Side-chain replacements in a minibinder against 3-dehydroquinate dehydratase

The surface covered by this binder lay where a beta strand of the target ran beside a helix, with a short loop joining the two. It offered a mixture of backbone groups, nonpolar side chains and charged residues, several of them arginines. The target was 3-dehydroquinate dehydratase from Bacteroidota, and the binder was a miniprotein of 63 residues. Every structure and effect described here was computed, and none was confirmed by experiment.

Target sequence: MSTNSLIEPLSTPTPAQPAILILNGPNLVNVGQREAEIYGSTPLVPYLEQLARDTTEATIAIRYSHYEGALIEYLYMAQELGYQAVILNAGGYTHTSVALADTIRAIALPVIEVHISQPVARESYRHTSLIAPYCRGSIAGFGVASYDLAVRAAIQLSR

Starting binder sequence: MKIEVEPLRDVDYSNPEVQENIKKAKKWIKELVEEGKLKSQQQMMMIDEDGNFLADHLFKIKN

Folding the sequences together gives this model.
């Protein structure tokens, strides 16, 4: 199987437990490294790796991309492989990407939208989510713990 | 600890799903506070049909 360096393969779910994809859009891979005043001092990457290790009720895959098309490809890949849900922090694409919104609308896979900060406390162009109408729910403003809440919600969906 | 819940828009509290979701969110928030993962005021957001980014409830952690 040929591997595109922009799109990493997802692990195939097993029958034993649900698989959940945590999918992170532009710039999220760098959260907690330099901008502690905005996102807190917790680096996102090791935080999510620990969250995945601590979650015994589901297999957690974690992916990052700055590329809109890669996020779209991951959504279709997760559906094809039989994932139970996607936890999506689309970064700035939340407010601009009709293509991502159309993809979420088109797939049967439930998507839970997350944000680290409260978008309504930021620039006015961040006050509207193009993807929220097609997501099963949205969780924002709990810092990195927004992902913990989303994992718990995703596990409930698979039951 | 107390978790105060305020609606940010009109919510139909006669819907049992709404009440059940609030109970679940409170439980999860308490667990995260006990684990040391959460200390700030936050909100759980619900999707709406208008496509606007909305937060249905604001959860405030009190001691």
């Amino acid at each position: 199987m040929s591997t595109n360096s922009l799109i990493e393969p997802l692990s195939t779910p097993t029958p034993a437990q649900p698989a959940i994809l945590i999918l992170n859009g532009p710039n999220l891979v760098n959260v907690g490294q330099r901008e502690a005043e905005i996102y807190g001092s917790t680096p996102l990457v090791p935080y999510l790796e620990q969250l995945a290790r601590d979650t015994t009720e589901a297999t957690i895959a974690i992916r990052y991309s700055h590329y809109e098309g890669a996020l779209i490809e991951y959504l279709y890949m997760a559906q094809e492989l039989g994932y139970q849900a996607v936890i999506l922090n689309a970064g700035g694409y939340t407010h601009t990407s009709v293509a991502l919104a159309d993809t979420i609308r088109a797939i049967a896979l439930p998507v839970i939208e997350v944000h680290i900060s409260q978008p309504v406390a930021r620039e006015s162009y961040r006050h509207t989510s193009l993807i929220a109408p097609y997501c099963r729910g949205s969780i924002a403003g709990f810092g990195v713990a927004s992902y913990d809440l989303a994992v718990r919600a995703a596990i409930q969906l698979s039951r | 600890m107390k978790i105060e819940v305020e609606p940010l828009r009109d919510v139909d509290y006669s819907n049992p799903e709404v009440q059940e979701n609030i109970k679940k969110a409170k439980k999860w928030i308490k667990e995260l506070v006990e684990e040391g993962k959460l200390k700030s005021q936050q909100q759980m957001m619900m999707i709406d049909e208008d496509g606007n980014f909305l937060a249905d409830h604001l959860f405030k952690i009190k001691n």

In the starting model, the binder's first helix laid W28 against target R152, A153 and Q156, and L32 against target D148, L149 and R152. Binder E31 and E35 formed salt bridges with target R152, and binder K37 paired with target D148. Binder I29 and L38 met target F142, with L38 also reaching target A145, while binder F53 rested on target H115, P119 and S129.

Each candidate was made from the best design up to that point, called the parent, and compared with it. Replacements always refer to binder positions.

1. The first candidate carried M45Y/H57L. M45, in the binder's second strand, grazed target S138, I139 and A140, while H57, in the third strand, had no consistent contact. The pair was predicted to impair binding. The candidate could not be placed reliably on the target, so no contacts explained the loss, and neither replacement could be singled out.

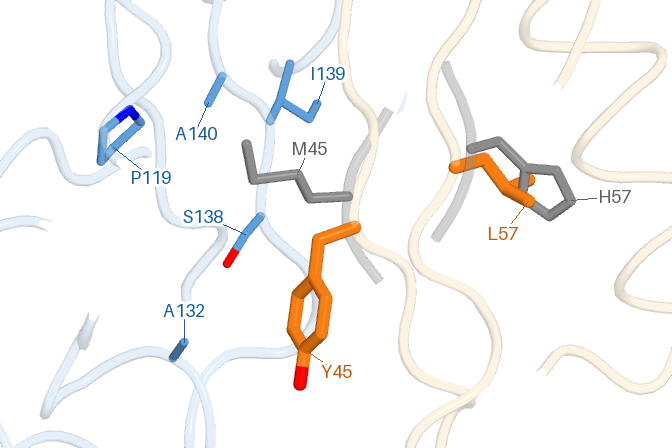
M45Y/H57L is shown with target S138, I139 and A140, with old side chains in gray, new ones in orange and target residues in blue. The close-ups each come from a single predicted structure, whose polar contacts are dashed; the text counts only contacts that most of the models share.

2. K24Q/Q42V changed a helix lysine that brushed target Q156 and a second-strand glutamine that lightly touched target G141 and F142. Computed binding went up sharply, and this candidate became the parent. Q24 remained at the fringe, but V42 settled against target G141 and L149. The binder shifted: its S40 and Q41 met target F142, its I29 left that residue, and its Q43 formed a backbone-to-backbone hydrogen bond with target A140. Valine suits both strands and nonpolar surfaces, which made it the likelier contributor, although it was not tested alone.

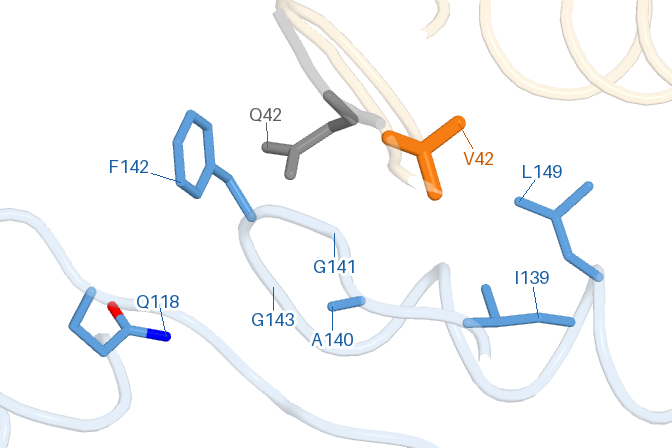
Q42V is shown among target A140, G141, F142 and L149.

3. Next came Q43I/E49G. Q43 held the backbone hydrogen bond to target A140, and E49, in the loop after the second strand, skimmed target R136. The combination was predicted to be severely damaging, and no dependable bound structure emerged. Isoleucine can make the same backbone bond, so that contact alone did not explain the result. Losing the glutamine side chain or loosening the loop with glycine might each have contributed.

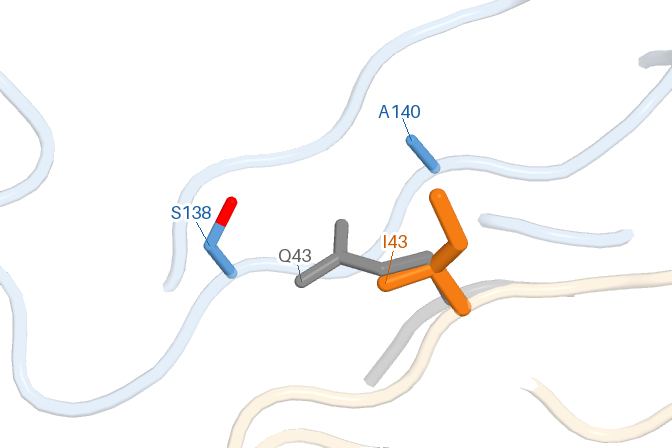
Q43I is shown near target S138 and A140, with the candidate laid onto the parent's pose.

4. W28D put a short acid in place of the helix tryptophan that lay across target R152, A153 and Q156. It was predicted to weaken binding. D28 still touched target R152 and formed a salt bridge with it, but no longer covered A153 or Q156. Binder L32 also lost target R152, and binder S40 lost target F142. An exposed charge pair was apparently a poor exchange for the reach and nonpolar surface of the ring.

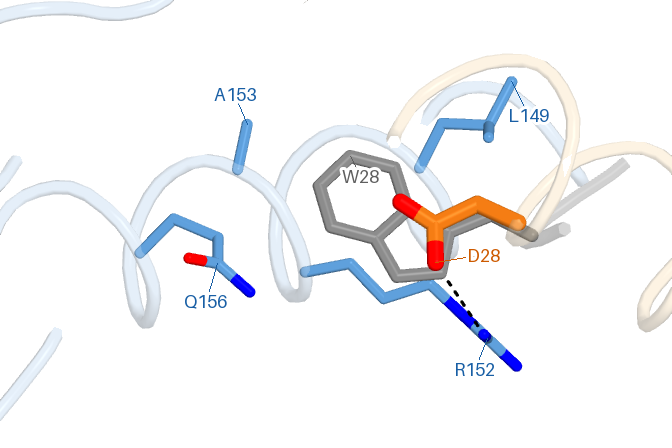
W28D is shown facing target L149, R152, A153 and Q156.

5. In D48L, the residue replaced was a loop aspartate with only a glancing contact to target R136. The change was computed to be unfavorable. Leucine touched R136 just as lightly, but the binder moved. Target F142 exchanged binder S40 and Q41 for I29 and L38, and L38 left target A145. Aspartate often stabilizes turns, so it may have mattered through the shape of the loop more than through direct contact.

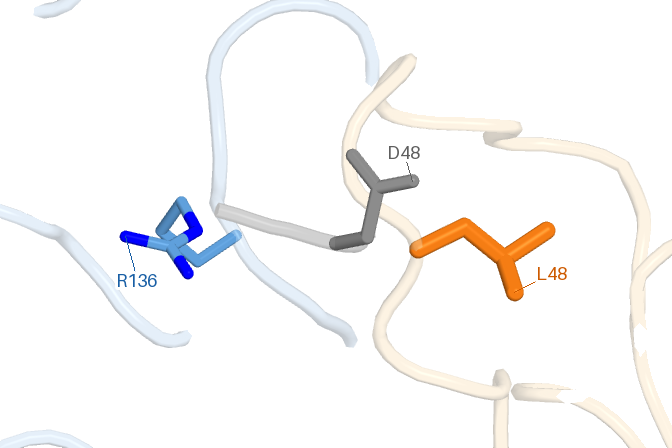
D48L is shown beside target R136.

6. I47K altered the end of the second strand, where isoleucine leaned on target R136 and hydrogen-bonded to it through the backbone. The replacement was predicted to improve binding greatly and was carried forward. K47 kept those interactions, added packing against target C135, and donated hydrogen bonds to the backbone of target P133 and C135. The backbone of binder D48 also gained a bond to target R136, while binder Q41 lost its packing on target F142. Carbonyl oxygens at the end of a helix often lack partners, and lysine probably had the length and the positive tip to satisfy them.

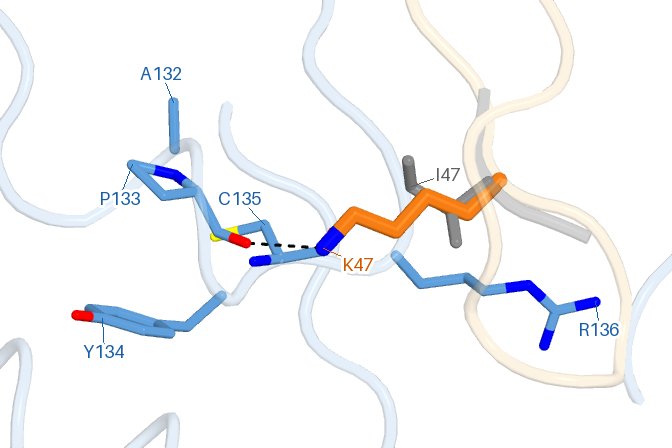
I47K is shown with target P133, Y134, C135 and R136.

7. V42M/K47I lengthened the valine resting on target L149 and restored isoleucine in place of the lysine bonded to target P133, C135 and R136. Computed binding went down steeply, and the model gave no trustworthy placement. Isoleucine cannot make lysine's side-chain hydrogen bonds, so the reversal probably explained at least part of the loss. The separate effect of methionine remained unknown.

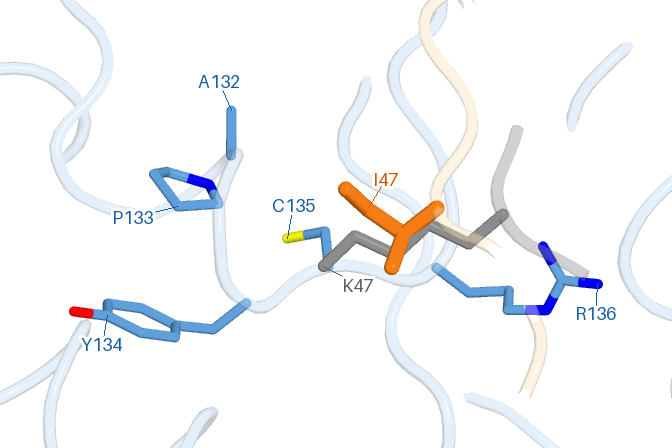
K47I is shown next to target P133, C135 and R136.

8. Q43V/D48S involved two residues that used their backbones at the interface, Q43 bonding to target A140 and D48 to target R136. Together the replacements were predicted to impair binding badly. The bound arrangement was too uncertain to read. Both new residues could in principle make the same bonds, but side chains influence local conformation, and either might have disturbed the alignment.

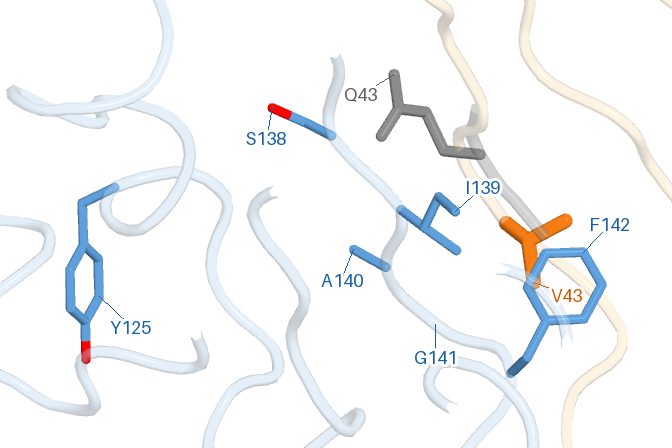
Q43V is shown alongside target S138, I139, A140 and F142.

9. D48F placed an aromatic ring at the loop position whose backbone bonded to target R136. This was computed to be highly unfavorable. F48 found no lasting contact, and the binder shifted. Although binder M44 gained target F142, binder V42, Q43 and M45 lost their respective interactions with target L149, A140 and G137. As with leucine, a bulky nonpolar residue in this loop seemed to unsettle the strand leading into it.

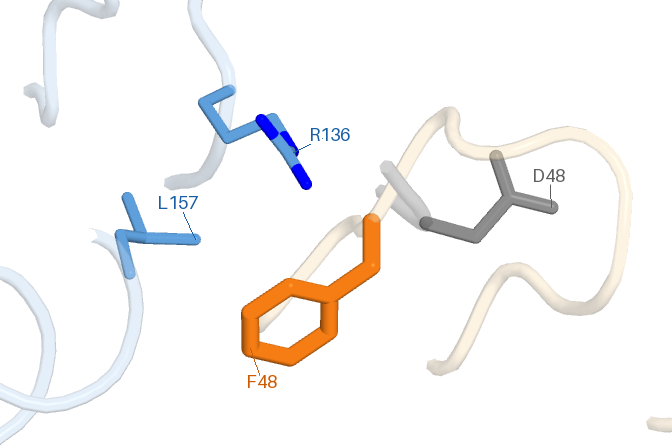
D48F is shown with target R136 and L157.

10. Two loop positions changed in S40D/E49M. S40 made only faint contact with target F142, as did E49 with target R136. The pair was predicted to strengthen binding, and the candidate became the new parent. D40 had no stable target contact and M49 merely brushed target R136, so the contacts did not explain the gain or show which replacement supplied it.

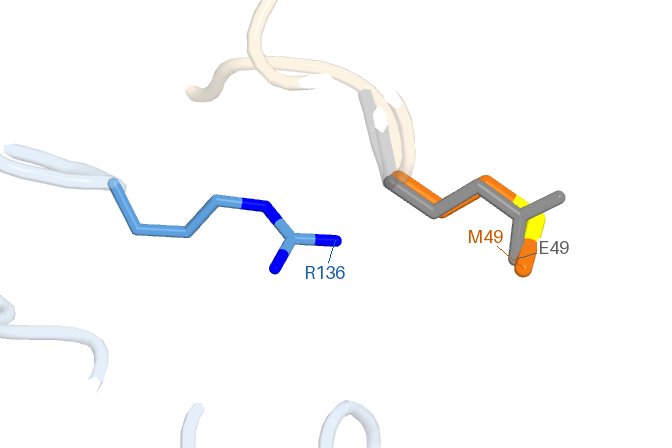
E49M is shown near target R136.

11. Q43V was then made alone. In this parent, Q43 lay against target R126 as well as bonding to the backbone of target A140. Computed binding went down. Valine preserved the backbone bond but lost R126, and new contacts from binder Q41, M44 and M46 to target P119, L149 and A153, respectively, did not compensate. The position seemed to prefer a long, flexible side chain to one branched near the backbone, consistent with candidates 3 and 8.

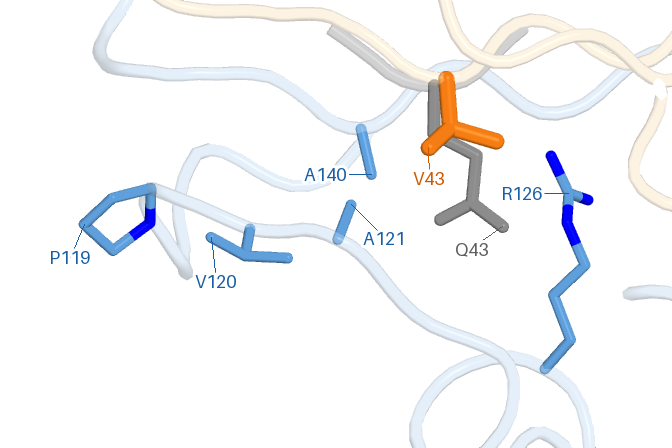
Q43V is shown with target P119, R126 and A140.

12. M46Q/D48S replaced a strand methionine that grazed target R136 and G137, along with the aspartate whose backbone bonded to R136. The candidate was predicted to weaken binding greatly, and no reliable complex was obtained. The two effects could not be separated, although every candidate lacking D48 had now fallen below its parent, which suggested a structural role for the aspartate.

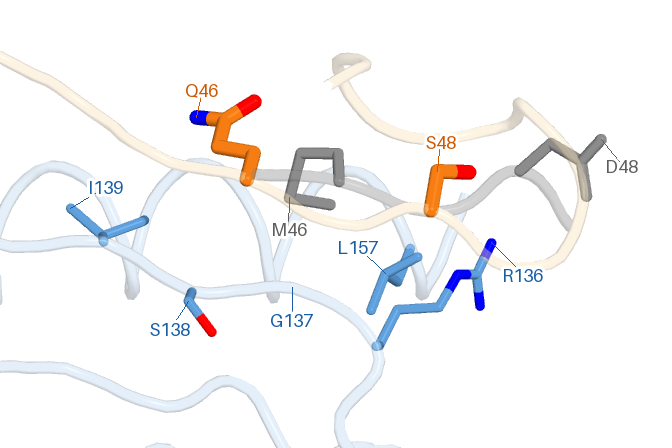
M46Q/D48S is shown beside target R136, G137, S138 and I139.

13. L32M/L38I exchanged two leucines for other nonpolar residues. L32 sat in the helix against target D148, L149 and R152, and L38, in the following loop, rested on target A145. The pair was predicted to be very damaging. M32 kept target D148 and L149 but traded R152 for A145, which I38 now scarcely reached. Added packing of binder K37 on target D148 and binder M44 on target L149 did not rescue it. Shape probably mattered at one or both positions, beyond being nonpolar.

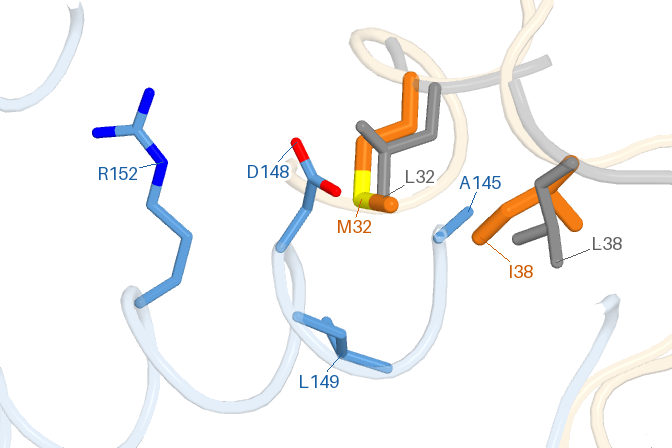
L32M/L38I is shown against target A145, D148, L149 and R152.

14. L32Y changed only the helix leucine that met target D148, L149 and R152. Computed binding dropped a long way, and the binder had no well-defined position on the target. A rigid ring with a polar hydroxyl may have fitted poorly in the space leucine occupied, though no contacts were available to check this.

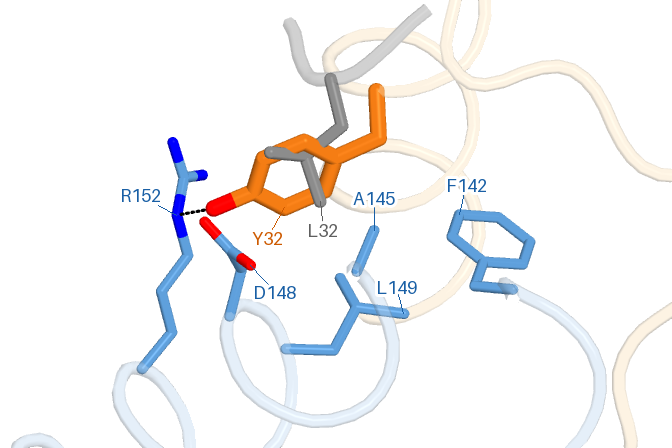
L32Y is shown among target F142, A145, D148, L149 and R152.

15. W28K/L38H replaced the tryptophan spanning target L149, R152, A153 and Q156, and the leucine on target A145. The pair was predicted to be tolerated, with binding about unchanged, and the parent was kept. K28 lay along target L149 and R152 despite the arginine's like charge, while H38 met target F142. Binder Q24, I29 and L32 gained target Q156, L149 and F142, respectively, as binder E31 and L32 lost their hold on target R152. Lysine's long hydrocarbon stem may have stood in for part of the ring, with the rearranged contacts making up the rest.

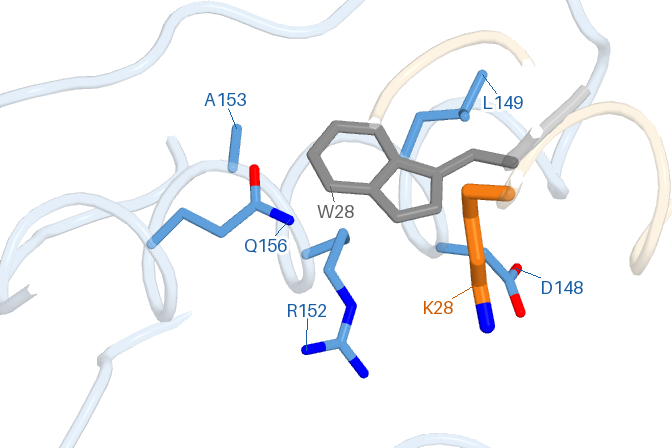
W28K is shown opposite target L149, R152, A153 and Q156.

16. W28V introduced a small, branched residue where tryptophan covered target L149, R152, A153 and Q156. It was predicted to impair binding severely, leaving no credible bound structure. Valine has little reach and is less suited to helices. Taken with the aspartate and lysine candidates, this suggested that length counted for more here than simply being nonpolar.

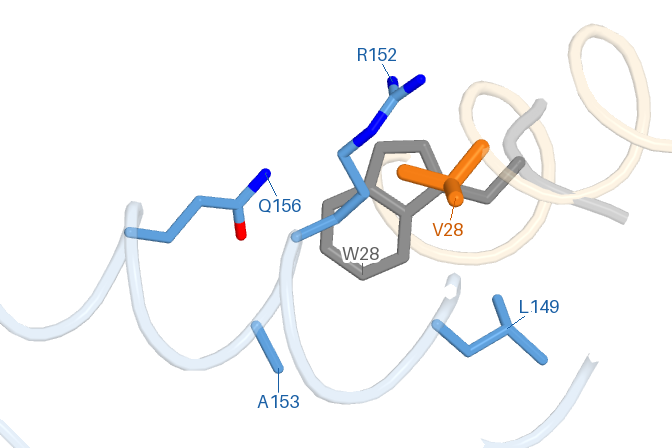
W28V is shown with target L149, R152, A153 and Q156.

17. E35G/Q41S shortened two peripheral residues. E35, in the helix, only skimmed target R152 in this parent, and Q41, in the second strand, brushed target G141 and F142. The combination was computed to be unfavorable. G35 had no persistent contact, S41 lightly touched target P119, G141 and F142, and binder L32 lost target R152. Glycine may have loosened the helix, but a cost from serine could not be excluded.

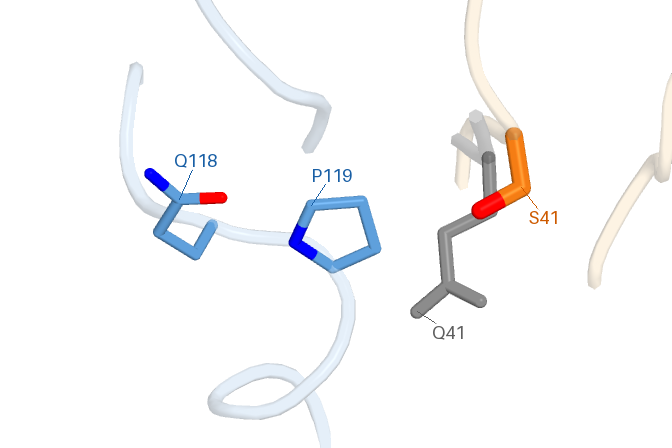
Q41S is shown near target Q118 and P119.

The best design overall was candidate 10, which carried K24Q/S40D/Q42V/I47K/E49M relative to the start. It was predicted to bind far better than the starting design, and its interface was modelled with confidence.

Final binder sequence: MKIEVEPLRDVDYSNPEVQENIKQAKKWIKELVEEGKLKDQVQMMMKDMDGNFLADHLFKIKN

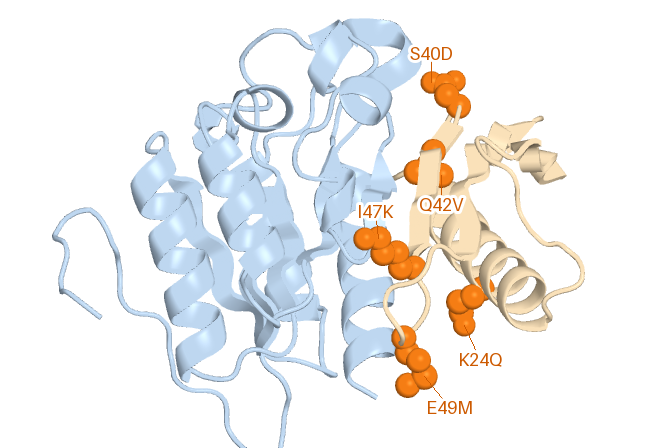
The whole final complex is shown with the target in pale blue, the binder in pale orange and the side chains that differ from the start as orange spheres.

The predictions favored a binder that engaged both the target's strand and its neighboring helix. Along the strand, binder Q43 and M45 paired with the backbone of target A140 and S138, and both lay against target R126, which formed a salt bridge with binder D56. The largest gains came with changes near the two ends of this stretch. One was a compact nonpolar valine at binder position 42, against target G141 and L149, although it arrived with a second replacement. The other, tested alone, was a lysine at position 47 that reached the backbone of target P133 and C135. Between them, glutamine was preferred to valine at position 43.

Against the target's helix, the predictions favored leucine at binder position 32 and a side chain with long reach at 28, where tryptophan served and lysine was tolerated alongside L38H. Binder E31 and K37 bordered this patch with salt bridges to target R152 and D148. The models argued against short side chains at binder position 28, tyrosine at 32, and the paired exchange of the leucines at 32 and 38. They also argued against giving up binder D48, especially for a bulky nonpolar residue, even though its modelled bond to the target came from the backbone.